# Fitting a nanobody to a bacterial acetyllysine N-acetyltransferase

How does a binder satisfy a site that is oily, charged and polar all at once? On this bacterial protein acetyllysine N-acetyltransferase, aromatic side chains lie among acidic residues and loops whose backbones offer hydrogen bonds. Covering a greasy surface usually pays, but burying a polar group without a partner has a cost, and a nanobody must balance the two.

The structures and binding effects described here are a prediction model's plausible guesses, and none has been measured.

The target sequence: MMNTQKLAGLIQKSHHIVALTGAGISTAAGIPDFRGPNGLYVTHRYDPEKTFDIDWFDTDPRIFFAFARDFLTTVDRVQPTQTHVFLAELEQQGLLQSVITQNIDGLHQKAGSRNVIEVHGSFQRGHCRGCGHGYSYDKLKHKILAEEVPHCDCCNGVIKPDIVFYGEAVQGMDEAESEARHADLFLAIGTSLTVYPAAMLPQFSSGPVVSINRGTMGEVVRGMESIERNIDEVFAEVRSILSPSL

The starting nanobody: QVQLQESGGGLVQPGGSLRLSCAASGFSFKKYDASWVRQAPGEGREWVSDIIGKDGQTFYADSVKGRFTIARDNVKNTLYLLMDSLKSDDTAVYYCAREDPFPFLTDDADFHWGQGTQVTVSS

Backbone model:
């Protein structure tokens, strides 16, 4: 049975850790599961099929930008969890090579992670739909919070954040698969492994696969071990076991 | 109402071939990502293959790559899994699924499953 002592041992001897993260890593930061009773799809009645449809966006982007302002306001009020910070520390020490995330909240970057593969995109960049001019996070966020519909400084076209909309291909999956294939330890954190295509990634791992999630597990990889506990409690214990080695 | 109905399973000898079909109603395979997933007795589900709704790009698990082909007919709104060179390890119930088009920020994915079709590979 997998436990924090065994997990700490796997981390300590690994040289190429890859983590896949989902919504569960961010709930302790105060970003609820969006289909849950406190999520924006429920509390603000955002319809994801209209909010994130690329054809709807090109016709009338206002519903998406109303969602985006609510989402970014929420994210501004939260800090990364101690688990986000721990993963960034493992990266800085050369043990963890990449984080692959299903999330768009930017908390891995806020915690100091540098190699983050955001398979559903993010607000970290945006592009003008007219001329393709790129926008960084700070500029994009400023325009989203200040303008009903952000417009490009160059051509006055609508700026779209690099969020994967309905009908668009997921991003970075070739890189994510390559990272998973090289993993000597693959950590699935805060994900039920029911969200494809990212849920296929643990199947490619060269090393052990360990899932850490509070909730019900989805589909599992053959031989995957699980810790069904509070994520921050698990990683606080792991950090304690690994001190002073880190 | 989203519904998926698998068919085409059966008993086949090692090295044989089968074609699984999945008829869908309530949504269009040309708009939604879809997958084949299988479950052997007493085991968890294993992802087999995906097809991306908009551009038709396909992905395969290592265990089936080169032997299985996912395909769709957007006119009939039907998803297929063409299985060649079948092995005993391929014995499972095969499920067709419509994937959640907007799965981020949730663990409660809006995945829809069919009832499954049994494939048995036996001498």

Each variant is built from and compared with the incumbent, the best design so far. Numbering runs sequentially along each chain rather than following an antibody scheme.

## CDR3 and the target's loops

What happens with E99Q and D107E, both in the binder's third binding loop, CDR3? Predicted affinity is far higher, and the variant becomes the incumbent. The starting design has no reliable placement, but now binder Q99 hydrogen-bonds to the backbone of target Y196. Binder E107 rests against target A23 and G24 and bonds through its backbone to S192, despite the nearby negative charge of target D33. Either edit could be responsible.

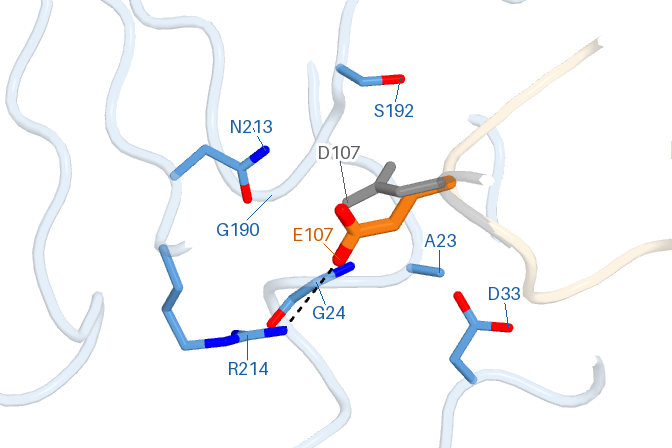
D107E near target A23, G24, D33 and S192, with the old side chain gray, the new one orange and target residues blue. In every panel, a dashed line is a polar contact in that particular model; the text follows the consensus of the predictions, so the two can differ.

How do the CDR3 edits E107L and A109Q fare? The variant is predicted to bind more weakly. Leucine removes the charge conflict with target D33 but gives up the backbone bond to S192, while binder Q109 loses alanine's backbone bond to target T194. The pose also shifts, so these bonds may help position the loop.

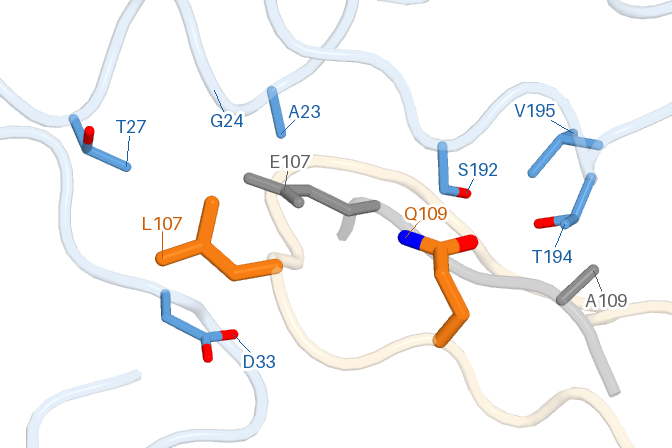
E107L and A109Q beside target A23, D33, S192, T194 and V195.

## Around target Y166 and Y196

What about K54Y in CDR2 with P101G in CDR3? The pair is predicted to be severely damaging, leaving no dependable pose. In the incumbent, binder K54 forms a salt bridge with target D55, and binder P101 lies against target E49 and Y166. Glycine may loosen a loop that proline holds in shape, though the tyrosine could also contribute.

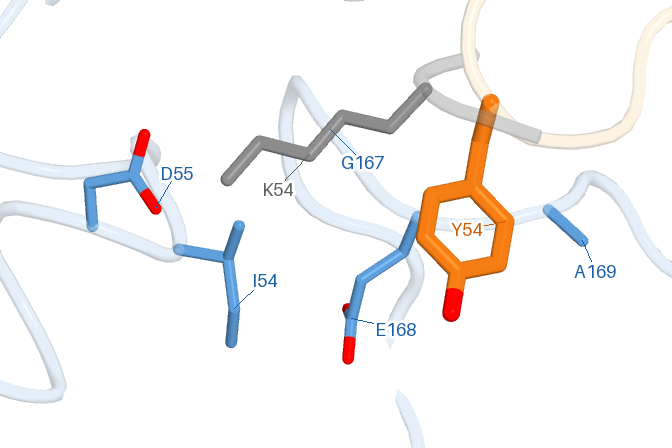
K54Y near target I54, D55 and G167.

Is there room for D33M in the binder's CDR1 together with Q99W? The edits are predicted to be tolerated, scoring about level with the incumbent, which stays. Binder D33 only grazes target Y166, whereas methionine reaches Y196, and tryptophan covers target T194, V195 and Y196. This added packing may offset the loss of glutamine's hydrogen bond and binder K54's salt bridge.

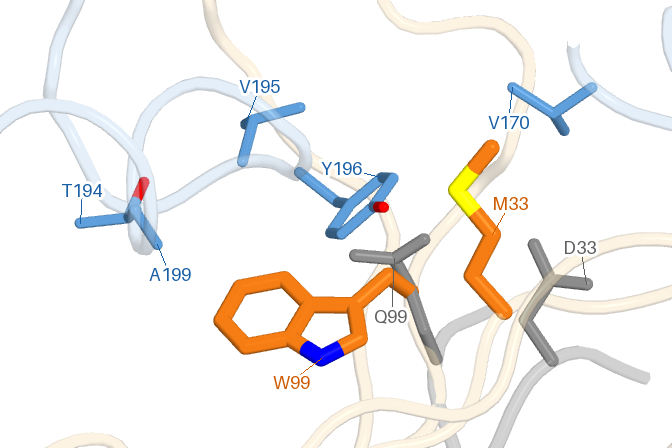
Q99W and D33M beside target T194, V195 and Y196.

What follows from Q99V with E107N? Predicted affinity is much lower. Valine touches target V195, but its side chain cannot replace glutamine's bond to Y196. Binder N107 trades the backbone bond to target S192 for hydrogen bonds to T191 and N213. The nanobody shifts and sheds CDR2 contacts, so new local bonds need not mean a better overall fit.

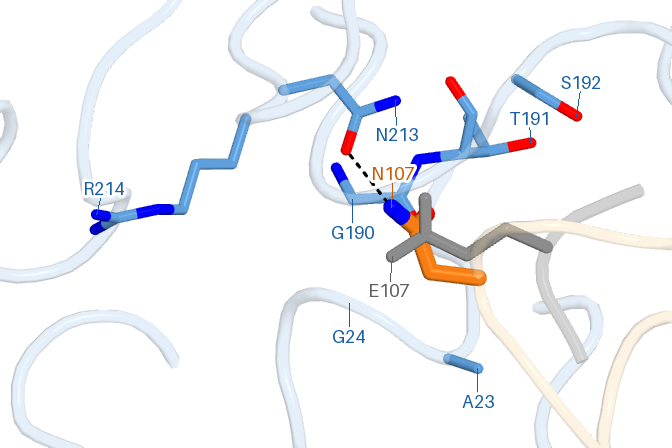
E107N among target A23, G24, T191 and N213.

## The pocket at target F34

How does the site respond to Q99R and L105N in CDR3? The variant scores below the incumbent. Arginine lies against target Y196 and P197 without glutamine's hydrogen bond. Binder L105 contacts the rings of target F34 and F71, while asparagine leaves F71 and bonds to target I104 and D105. Those polar bonds may not repay the cost of stripping water from an amide.

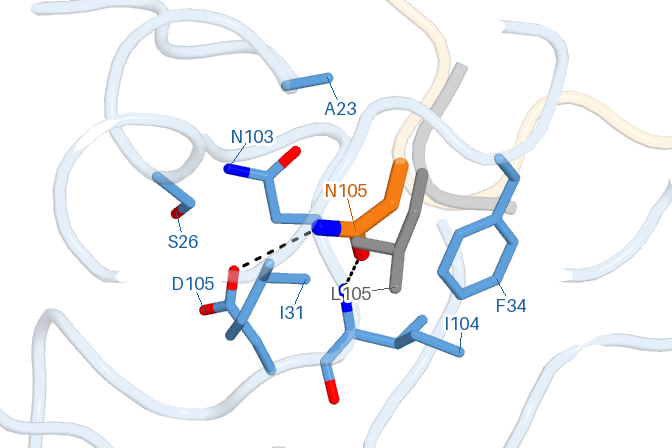
L105N near target F34, N103, I104 and D105.

And L105W, paired with Q57M in CDR2? This variant is predicted to bind far more weakly and cannot be placed with confidence. Tryptophan may be too large for leucine's pocket. Methionine, meanwhile, cannot supply the hydrogen bond from binder Q57 to the backbone of target V170.

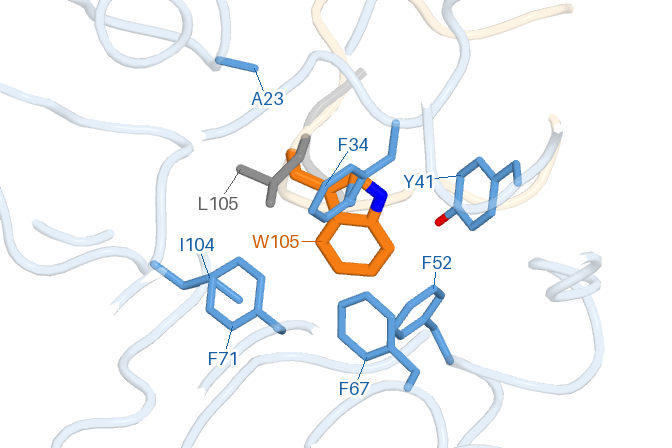
L105W with target F34, F52, F67 and F71.

## CDR2 and the neighboring CDR3 contacts

What do Q99M and P101N do together? They are predicted to be damaging. Methionine touches target Y196 without bonding to its backbone, and asparagine only brushes Y166, where proline sits against both Y166 and E49. Binder K54 also loses its bonds to target D55 and G167, suggesting that CDR3 changes reach CDR2.

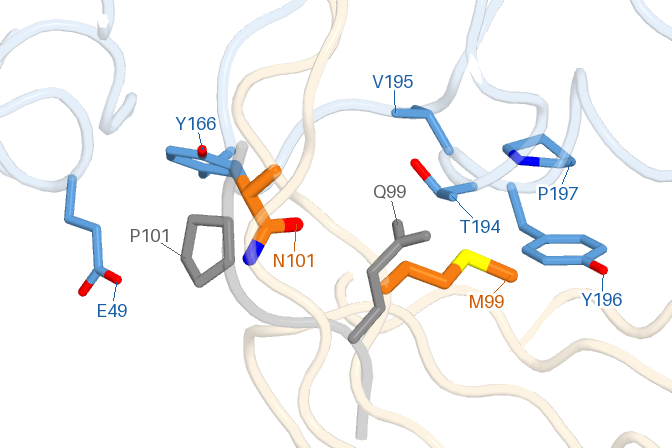
P101N and Q99M near target E49, Y166 and Y196.

Can CDR2 take G53Y and Q57H? The variant scores far below the incumbent, with no trustworthy pose. Binder G53 skims target G167 and E168, where a tyrosine ring may not fit. Histidine may also miss glutamine's bond to the backbone of target V170.

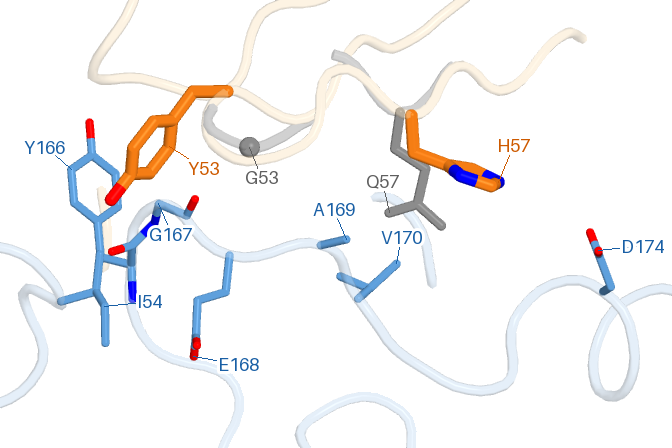
G53Y and Q57H laid onto the earlier design's pose, near target G167, E168 and V170.

What is the effect of K54H with P101D? Predicted affinity is lower. Histidine contacts target E168 and A169 in place of lysine's bonds to D55 and G167. Aspartate exchanges proline's packing for a salt bridge with target R35, but the pose moves and binder W47 and F59 lose hydrophobic contacts, which may outweigh the new charge pair.

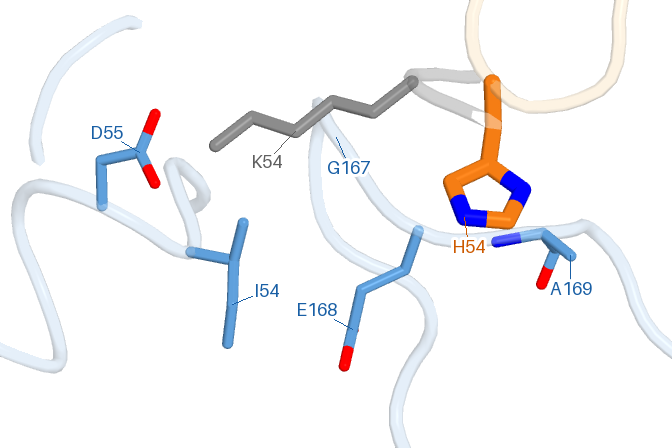
K54H beside target D55, G167, E168 and A169.

## CDR3 between target R35 and V195

Where do Q99F and A109N leave the design? It is predicted to bind more weakly. Phenylalanine meets target Y196 and asparagine meets V195, but the hydrogen bonds from these positions to target Y196 and T194 disappear. Contact alone seems a poor substitute in this pairing.

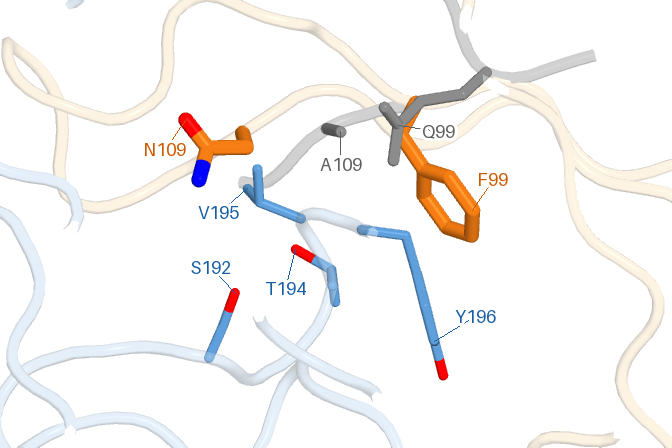
Q99F and A109N along target T194, V195 and Y196.

What comes of F102P with D108K? The variant is predicted to bind more tightly and becomes the incumbent. Binder F102 lies against target H120 and V195, whereas proline settles against Y41, P48 and F52, and neighboring binder P101 gains a backbone bond to target R35. Lysine contacts target S192, which aspartate only grazes. A reshaped, stiffer loop is a plausible explanation, although neither edit is tested alone.

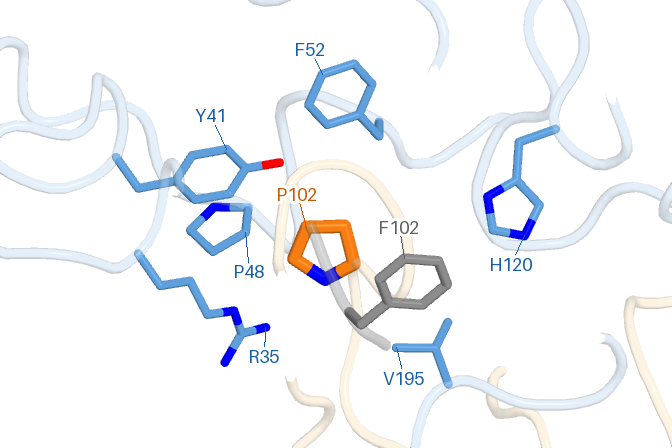
F102P among target Y41, P48, F52, H120 and V195.

How does this incumbent take P101S and K108Y? The pair is predicted to be damaging. Tyrosine extends lysine's contact with target S192 to R35 and T216, but serine loses proline's packing against E49 and Y166 and its backbone bond to R35. The loss may exceed the gain.

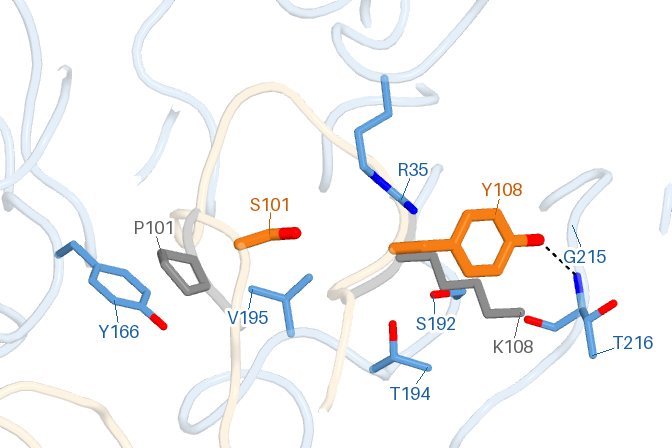
K108Y and P101S near target R35, Y166, S192 and T216.

What if the edits are P101G and A109D? Predicted affinity is far lower. Glycine keeps only glancing contact with proline's partners, and aspartate loses alanine's backbone bond to target T194. Extra flexibility and a charge beside the target's nonpolar V195 could both be costly.

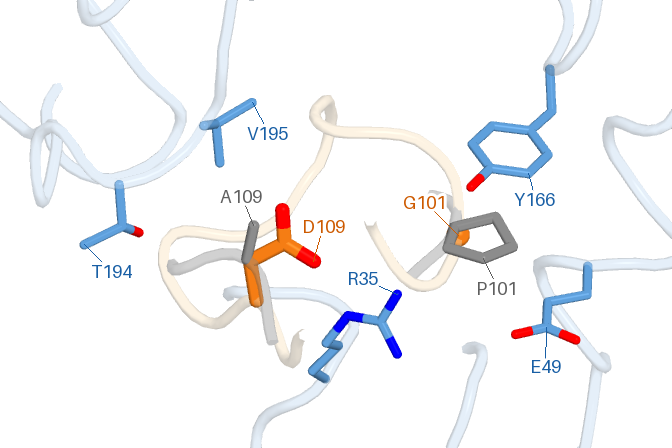
P101G and A109D with target R35, E49, Y166, T194 and V195.

Does K31V in CDR1, together with A109T, make a difference? The variant scores far below the incumbent. Binder position 31 scarcely reaches target Y166 either way. Threonine keeps the backbone bond to target T194 but loses alanine's close fit against T194 and V195, and some packing slips elsewhere. These changes do not fully explain so large a drop.

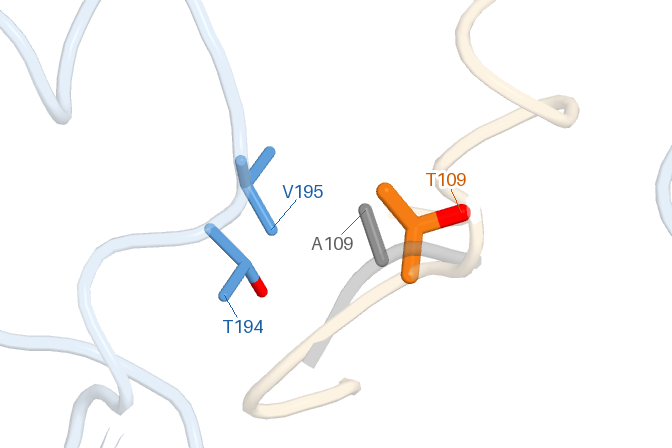
A109T beside target T194 and V195.

## The target's D33–R35 loop and binder CDR1

How do Q99R and L105N behave now that the binder carries P102 and K108? Again, the variant is predicted to bind more weakly. Arginine keeps the bond to target Y196 this time but loses a backbone bond to Y166. Asparagine repeats its polar contacts while giving up leucine's packing against target F52, F67 and I104, consistent with a pocket that prefers hydrocarbon.

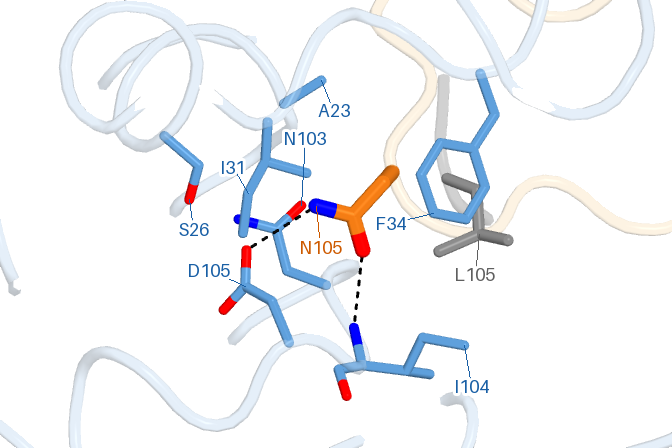
L105N among target F34, N103, I104 and D105.

What about Y32T in CDR1 and T106V in CDR3? The pair is predicted to be highly advantageous, giving a new incumbent. Binder T32 contacts target Y166 just as tyrosine does, and binder V106 only skims the region around target R35, where threonine rests more closely. These direct contacts explain little. Elsewhere, salt bridges appear between binder K31 and target D55 and between binder R98 and target E49, so the benefit may be indirect.

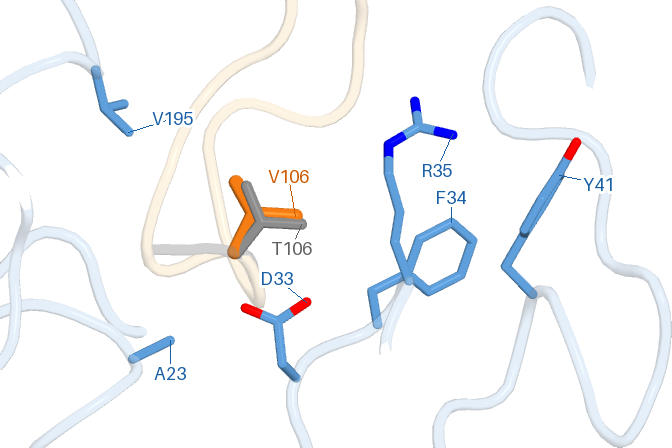
T106V near target A23, D33, F34, R35 and V195.

## What this target wants

That last variant is the best overall. It carries Y32T, E99Q, F102P, T106V, D107E and D108K, with a confidently modelled interface and predicted affinity far above the start.

Its sequence: QVQLQESGGGLVQPGGSLRLSCAASGFSFKKTDASWVRQAPGEGREWVSDIIGKDGQTFYADSVKGRFTIARDNVKNTLYLLMDSLKSDDTAVYYCARQDPPPFLVEKADFHWGQGTQVTVSS

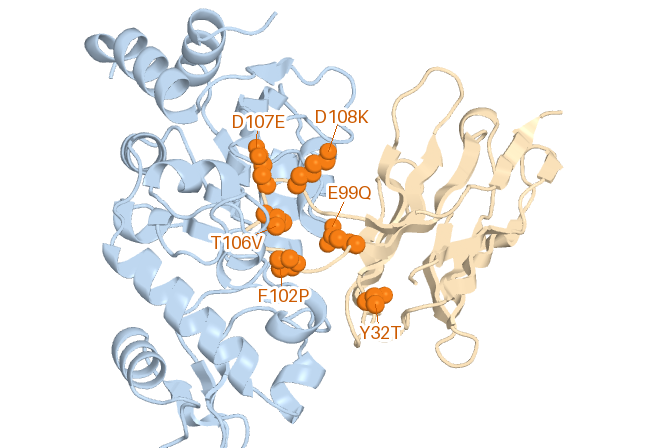
The final complex, with the target pale blue, the binder pale orange and side chains that differ from the start as orange spheres.

The predictions favor a CDR3 that combines a defined shape with backbone hydrogen bonds, though paired edits make each preference an inference. Binder prolines 101 and 102 fit the surface formed by target P48, F52 and Y166, while binder F104 and L105 supply hydrophobic packing, with leucine against target F34, F67 and F71. Binder Q99, E107 and a small A109 bond to target Y196, S192 and T194, respectively. Tryptophan at 99 is tolerated alongside binder M33, and the favored design also includes K108 and the T32 and V106 pair.

Around this center, binder lysines 31 and 54 meet the target's acidic D55, binder Q57 offers an amide to the backbone of target V170, and binder aromatics W47 and F59 cover target M200 and M173. The predictions argue against replacing binder P101, enlarging A109, putting asparagine or tryptophan at 105, or introducing rings at 53, 54 and 57. Above all, they disfavor gaining an isolated hydrogen bond or salt bridge at the expense of the fit around it.